The target is ferredoxin-type protein NapF from Escherichia coli O157:H7.

Target sequence: MKIDASRRGILTGRWRKASNGIRPPWSGDESHFLTHCTRCDACINACENNILQRGAGGYPSVNFKNNECSFCYACAQACPESLFSPRHTRAWDLQFTIGDACLAYQSVECRRCQDSCEPMAIIFRPTLSGIYQPQLNSQLCNGCGACAASCPVSAITAEYLHAH

Starting minibinder sequence: DLIFDKIVRILRDNGVIILQEREKKYHGRDKLILMIRHKNRDYILNVNKYEDGYVEVKLAPVGSQRARSFEADENESVKELSKKVEELLQ

Structure prediction before any mutation:
Amino acid sequence: MKIDASRRGILTGRWRKASNGIRPPWSGDESHFLTHCTRCDACINACENNILQRGAGGYPSVNFKNNECSFCYACAQACPESLFSPRHTRAWDLQFTIGDACLAYQSVECRRCQDSCEPMAIIFRPTLSGIYQPQLNSQLCNGCGACAASCPVSAITAEYLHAH
Amino acid sequence: DLIFDKIVRILRDNGVIILQEREKKYHGRDKLILMIRHKNRDYILNVNKYEDGYVEVKLAPVGSQRARSFEADENESVKELSKKVEELLQ
């Protein structure tokens, strides 16, 4: 019987989070994807913006540190198992969180995440103190990760909006 | 793009003011993004047109965590599209 992957995260702590990794866009149900993925790296190698990498367990994982998803669908087309959903469906159900390191929360002028947000899901709005702070509407967000890639202090992180 | 022109015209006919307009073309997907004003409130409107003619329209008040949406076909009549847009604006 195979040991539960969650125990592995508790014991080591420094290893890549295989169970918490973000699959490529259009991957659908996590359990189904992981069951049928052959870990062949075809989707990783096809990614135009090089945001896909081999994660823990050998499964593809998204990293928005240096670039965003362009929604080119190349990763899905490359999959020999045809595991990916149709292009017109929602690519991800991701939630981006703007954390405490955000310069605007430190009263430092910064609009990079708003400026990079193509669907205008991030808008800076005045607070009671008069300082503008970013607000992110997850329902407008397309999951591209441009905000995370553009953040000068890496304050923006991604996770699935709903449990997988 | 014909569906984008239809939507913009319907919005204007309903007294909507377009504050910003952005259009983008992707591989097999075209987008129209608008910031609009209606009855003294500002909104973000996203129109996504896919290569198979499927269209998705989303509307969210600026500062809200909510969005409303409808689906359409790129060849949908102005009359039918007007009903969907008017419902979205309510």

Nothing here was measured: all structures and effects on binding are computed predictions.

## Variant 1: G28T and R29Y

The G28T, R29Y variant was predicted to bind far worse than its parent sequence, the starting design. Binder Gly28, in a loop, had grazed target Arg87, while binder Arg29, on strand 2, had rested against target Phe71. The variant could not be placed reliably, so its contacts were unknown.

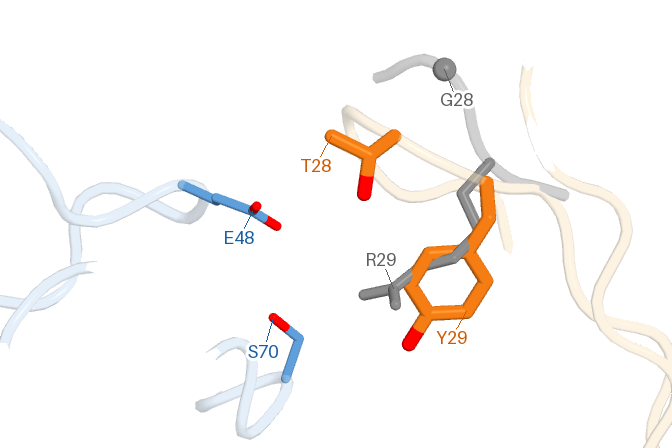
G28T and R29Y near target Glu48 and Ser70, with the old binder laid onto the new pose (old side chains gray, new orange, target residues blue). Each close-up shows one of several predicted models, with close polar atoms joined by dashes; the description keeps to bonds found in a majority of the models.

## Variant 2: R29Y

With R29Y alone, modelled affinity was far lower than the parent's, again without a dependable pose. Replacing the flexible, positive arginine with a rigid aromatic ring was therefore damaging without G28T, perhaps because the ring fitted poorly near target Phe71.

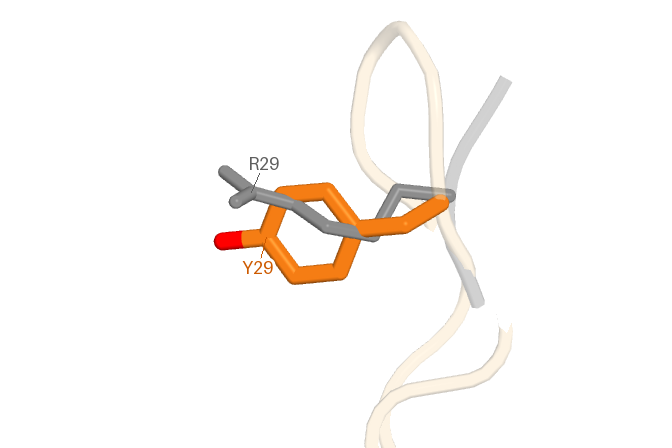
R29Y, with the old binder laid onto the new pose.

## Variant 3: K31L

The predicted outcome of K31L was a loss of binding. On strand 2, lysine had only brushed target Asn142, whereas leucine lay against target Pro119. However, binder Tyr26 and His27 lost their hydrogen bonds to target Glu118 and Arg87, which may have outweighed the nonpolar contact.

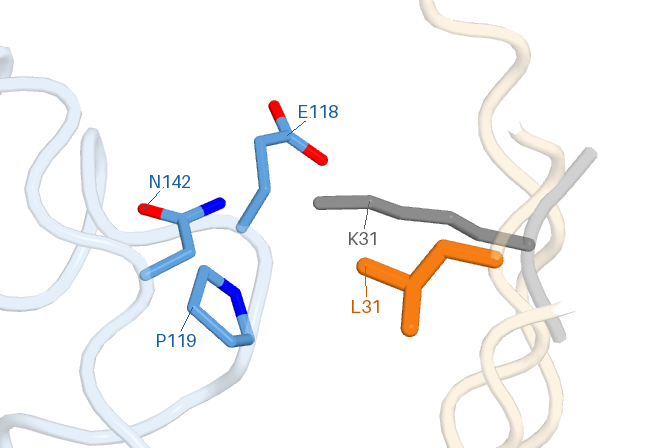
K31L with target Glu118, Pro119 and Asn142.

## Variant 4: Y26N

The Y26N variant looked like an improvement in predicted binding. Tyrosine on strand 1 had leaned on target Glu118 and hydrogen-bonded to it; asparagine bonded to the backbone of target Ser70 instead. A short amide plausibly suited that stretch of main chain. This variant became the parent sequence.

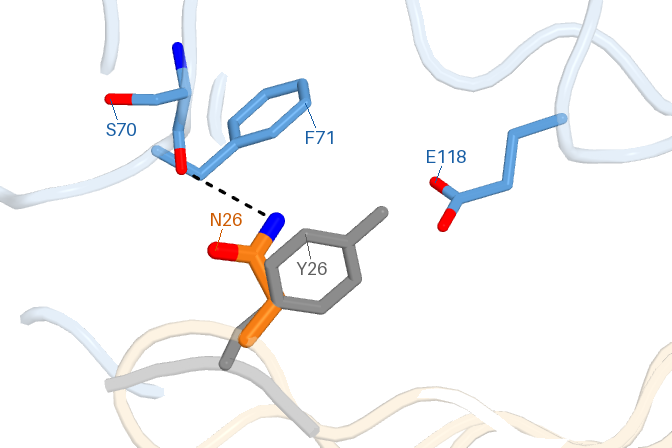
Y26N with target Ser70, Phe71 and Glu118.

## Variant 5: K31L

On the new parent, K31L was predicted to bind about the same. Here binder Lys31 had formed a salt bridge with target Glu118, which leucine merely touched. Gains elsewhere, including a hydrogen bond from binder His27 to target Glu48, may have compensated. The swap was not kept, but its effect evidently depended on the surrounding sequence.

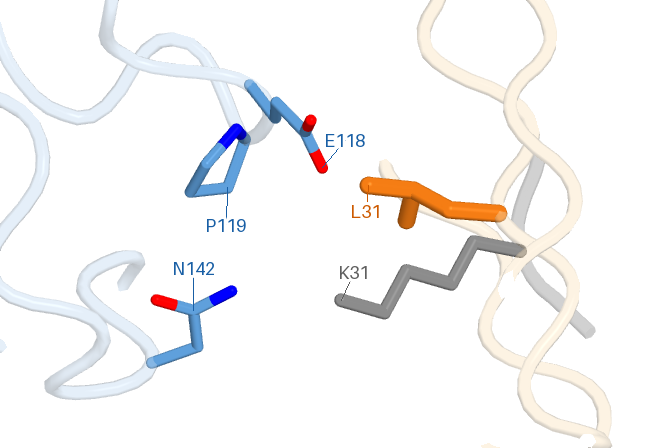
K31L beside target Glu118, Pro119 and Asn142.

## Variant 6: N46Q and Q65E

With N46Q and Q65E together, computed affinity was higher than the parent's. On strand 3, binder Gln46 kept asparagine's hydrogen bond to the backbone of target Pro119. Probably through its extra length, it also bonded to the backbone of target Leu140 and nestled against that residue. Binder Glu65, in a loop, gave up glutamine's bond to the backbone of target Leu136. Both swaps were carried forward, though this comparison could not separate them.

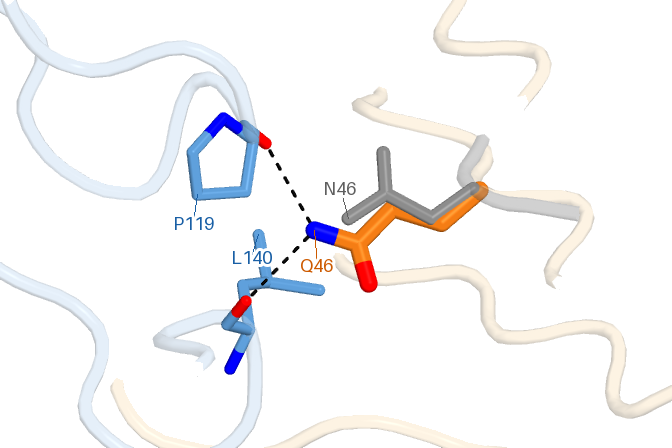
N46Q with target Pro119 and Leu140.

## Variant 7: I33V

The outcome of I33V was a slight improvement in modelled binding. Both side chains reached from strand 2 to target Pro119 and Met120, and binder Arg29 gained contact with target Trp26. Valine, one carbon smaller, may have let the surfaces settle together. It joined the parent sequence.

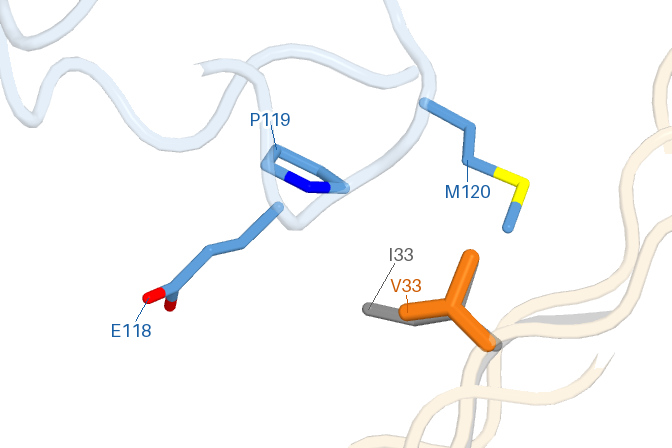
I33V with target Glu118, Pro119 and Met120.

## Variant 8: N26Y

The N26Y reversal looked like a wash in the predictions. Tyrosine hydrogen-bonded to target Glu48 and Ser70, replacing asparagine's backbone bond, while binder Glu51 lost its salt bridge to target Arg87. Asparagine stayed, although its earlier advantage apparently depended on context.

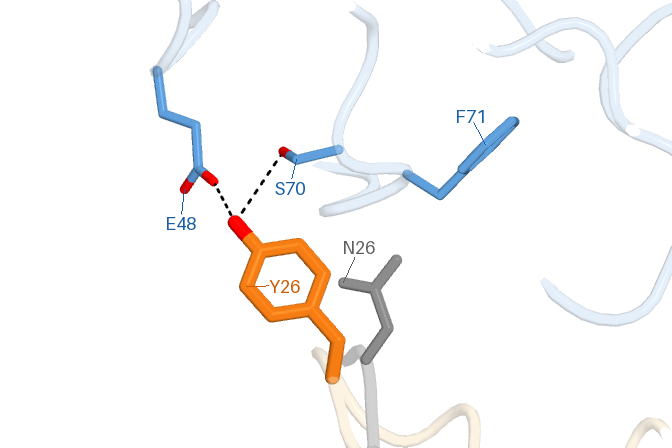
N26Y with target Glu48, Ser70 and Phe71.

## Variant 9: G63D

The G63D variant was expected to bind worse. Binder Gly63 had sat in a loop just within reach of target Arg125 and Gln135. Aspartate formed no salt bridge with that arginine, and binder Lys24 lost its own with target Glu118. Glycine permits unusual backbone angles, which this loop may have needed.

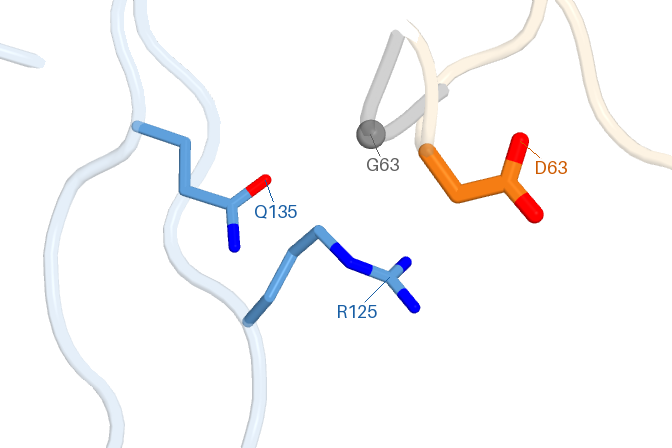
G63D with target Arg125 and Gln135.

## Variant 10: E65Q

Seemingly, E65Q left predicted affinity about the same, although glutamine regained its hydrogen bond to the backbone of target Leu136. This pointed to N46Q as the useful swap in variant 6. The parent retained Glu65.

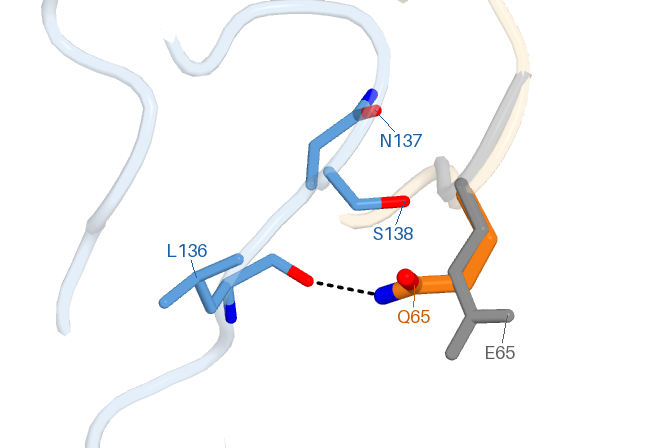
E65Q with target Leu136, Asn137 and Ser138.

## Variant 11: G63N

The computed outcome of G63N was weaker engagement. The new residue made a backbone hydrogen bond to target Gln135, but neighbouring binder Val62 came away from target Arg125. Since asparagine is neutral, charge alone was unlikely to explain this position's sensitivity.

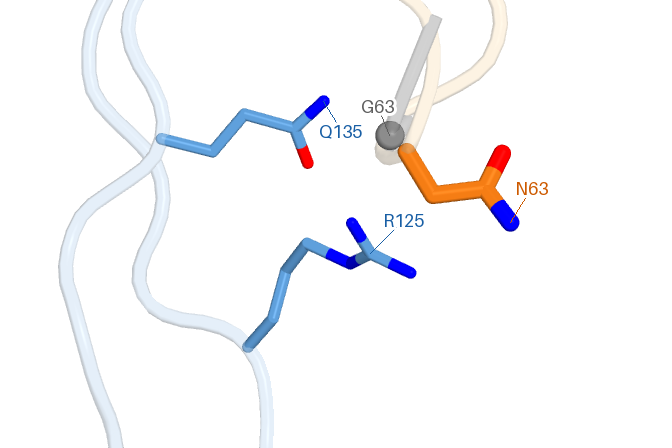
G63N with target Arg125 and Gln135.

## Variant 12: G63L

G63L looked like a large step backward for predicted binding. Leucine's backbone bonded to target Arg125, and binder Glu65 found target Thr127 and Leu128. Meanwhile, binder Asn26 and Glu51 lost their polar links to target Ser70 and Arg87. Bulk in this loop may have shifted how the whole binder sat.

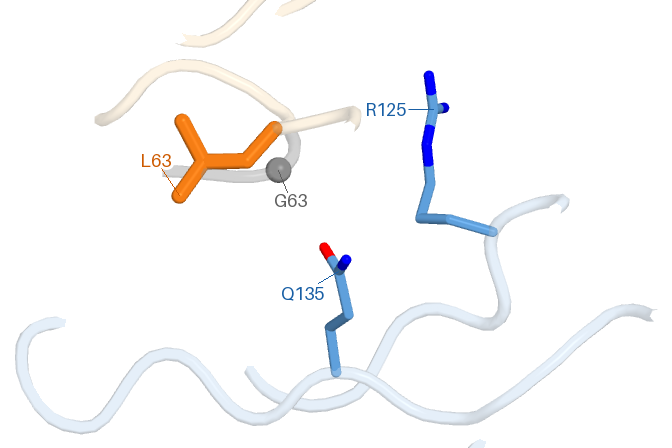
G63L with target Arg125 and Gln135.

## Variant 13: Q46L

The Q46L variant was predicted to bind worse. Leucine touched target Pro119, but its hydrocarbon side chain could not reproduce glutamine's hydrogen bonds to the backbone of target Pro119 and Leu140. The amide therefore seemed important even among nonpolar neighbours.

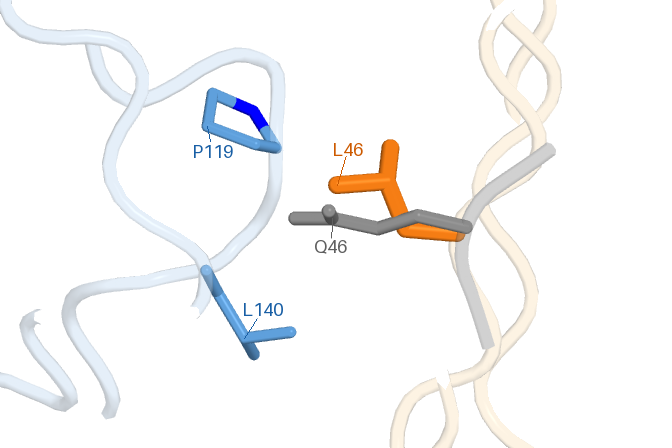
Q46L with target Pro119 and Leu140.

## Variant 14: R66H

Modelled affinity after R66H roughly matched the parent's. This loop arginine had only skimmed target Asn137 and Gln139; histidine made a backbone hydrogen bond to the former. Such a bond needs no particular side chain, which may explain the tolerance. The swap was not kept.

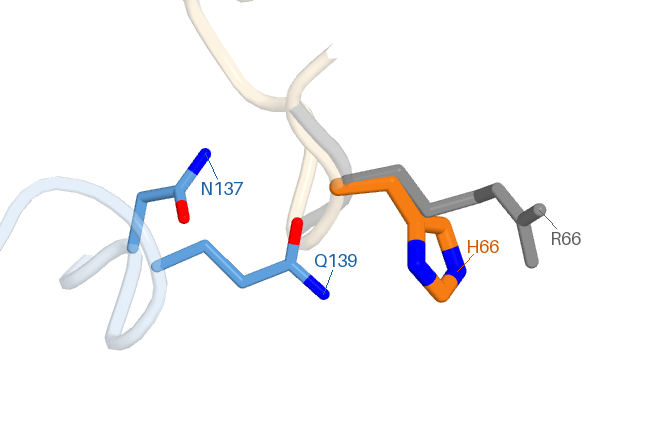
R66H with target Asn137 and Gln139.

## Variant 15: N26Y and Q46N

The outcome of N26Y with Q46N was a predicted loss. Binder Tyr26 returned to target Glu118 in place of Ser70, and binder Asn46 held target Pro119 but no longer reached Leu140. Since N26Y alone had been neutral, the shorter amide was the likelier cause, though the swaps could have interacted.

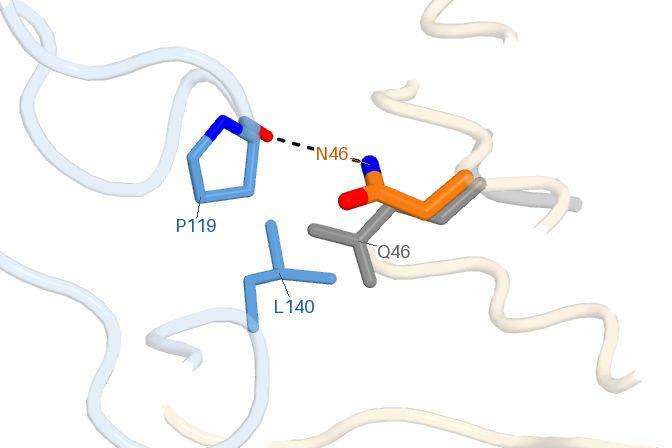
Q46N with target Pro119 and Leu140.

## Variant 16: I44M

I44M looked like a major setback in computed binding. Like isoleucine, methionine reached from strand 3 to target Met120 and Leu140, so local contacts did not explain the drop. Elsewhere, binder Arg22 lost its hydrogen bonds to the backbone of target Cys117 and Glu118, suggesting that the longer, unbranched chain disturbed the wider fit.

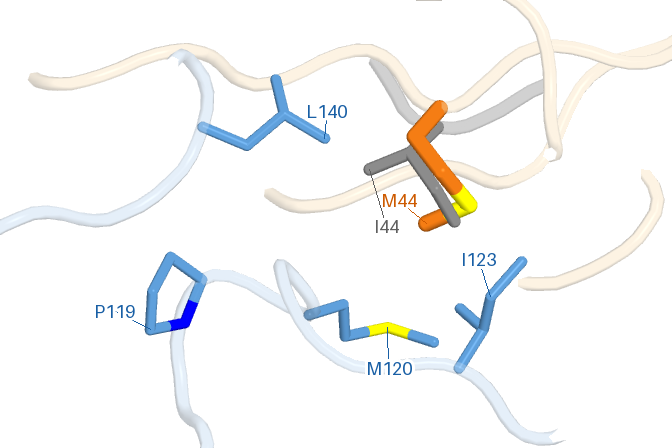
I44M with target Pro119, Met120, Ile123 and Leu140.

## Variant 17: V33A

The V33A variant was expected to bind about as well as the parent. Alanine still met target Pro119 and Met120, so a small nonpolar group seemed sufficient. Binder Arg22 and Lys24 lost bonds to target Glu118, while the arginine gained one to the backbone of target Gln114. Valine stayed.

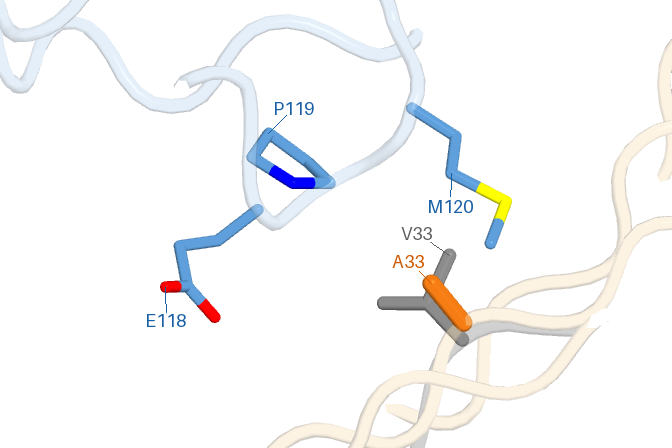
V33A with target Glu118, Pro119 and Met120.

## Variant 18: R22E and G63N

With R22E and G63N, predicted affinity was far lower. Binder Arg22, on strand 1, had bonded to the backbone of target Cys117 and Glu118 and lain against Met120. Glutamate, unable to donate those bonds and possibly repelled by this acidic region, only grazed that methionine. Binder Asn63 hardly met target Arg125 and Gln135. G63N alone had cost less, suggesting that the charge reversal added harm.

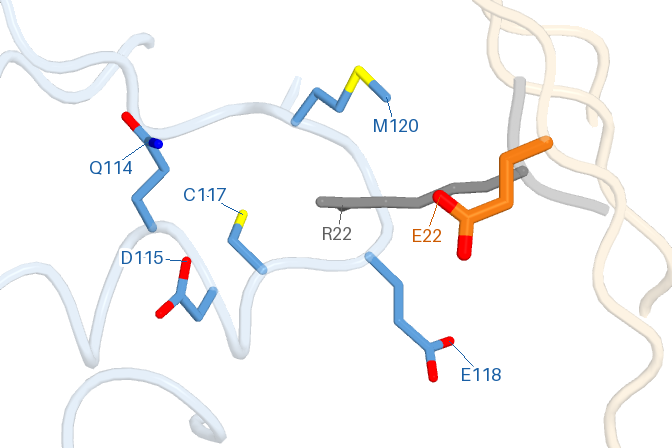
R22E with target Gln114, Asp115, Cys117, Glu118 and Met120.

## What the predictions favored

The best design was variant 7, carrying Y26N, I33V, N46Q and Q65E. It was predicted to bind far better than the start, with a confidently modelled interface.

Final sequence: DLIFDKIVRILRDNGVIILQEREKKNHGRDKLVLMIRHKNRDYILQVNKYEDGYVEVKLAPVGSERARSFEADENESVKELSKKVEELLQ

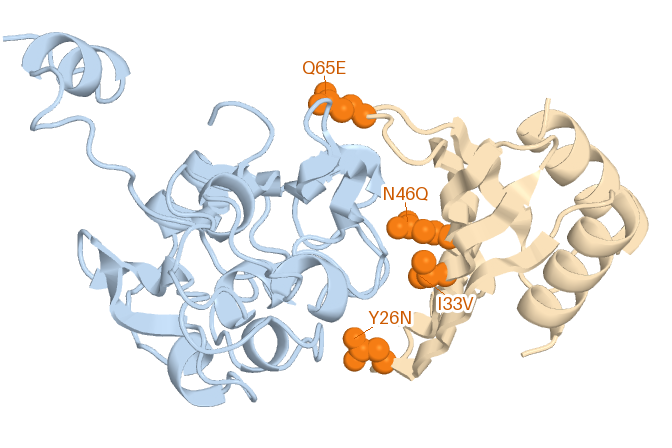
The final complex, with the target pale blue, the binder pale orange and side chains that differ from the start as orange spheres.

The predictions favored a binder that covered target Pro119, Met120 and Leu140 with nonpolar groups while hydrogen-bonding to the nearby backbone. On the binder, that meant branched isoleucine at 44, small valine or alanine at 33, glutamine's long amide at 46 and, probably, positive arginine at 22.

Around this center, they favored binder Arg29, against target Trp26 and the Arg87 backbone, and glycine at binder position 63. Binder Asn26 matched or beat tyrosine, depending on context, while positions 65 and 66 tolerated the swaps tried. Salt bridges from binder Lys24 and Glu51 to target Glu118 and Arg87 were present but never tested directly.

The binder swaps to avoid, by these predictions, were tyrosine at 29, methionine at 44, leucine at 46 and every side chain tried at 63, and probably also asparagine at 46 and glutamate at 22. Leucine at 31 offered no benefit. A new local contact was often a poor guide when established contacts elsewhere were lost.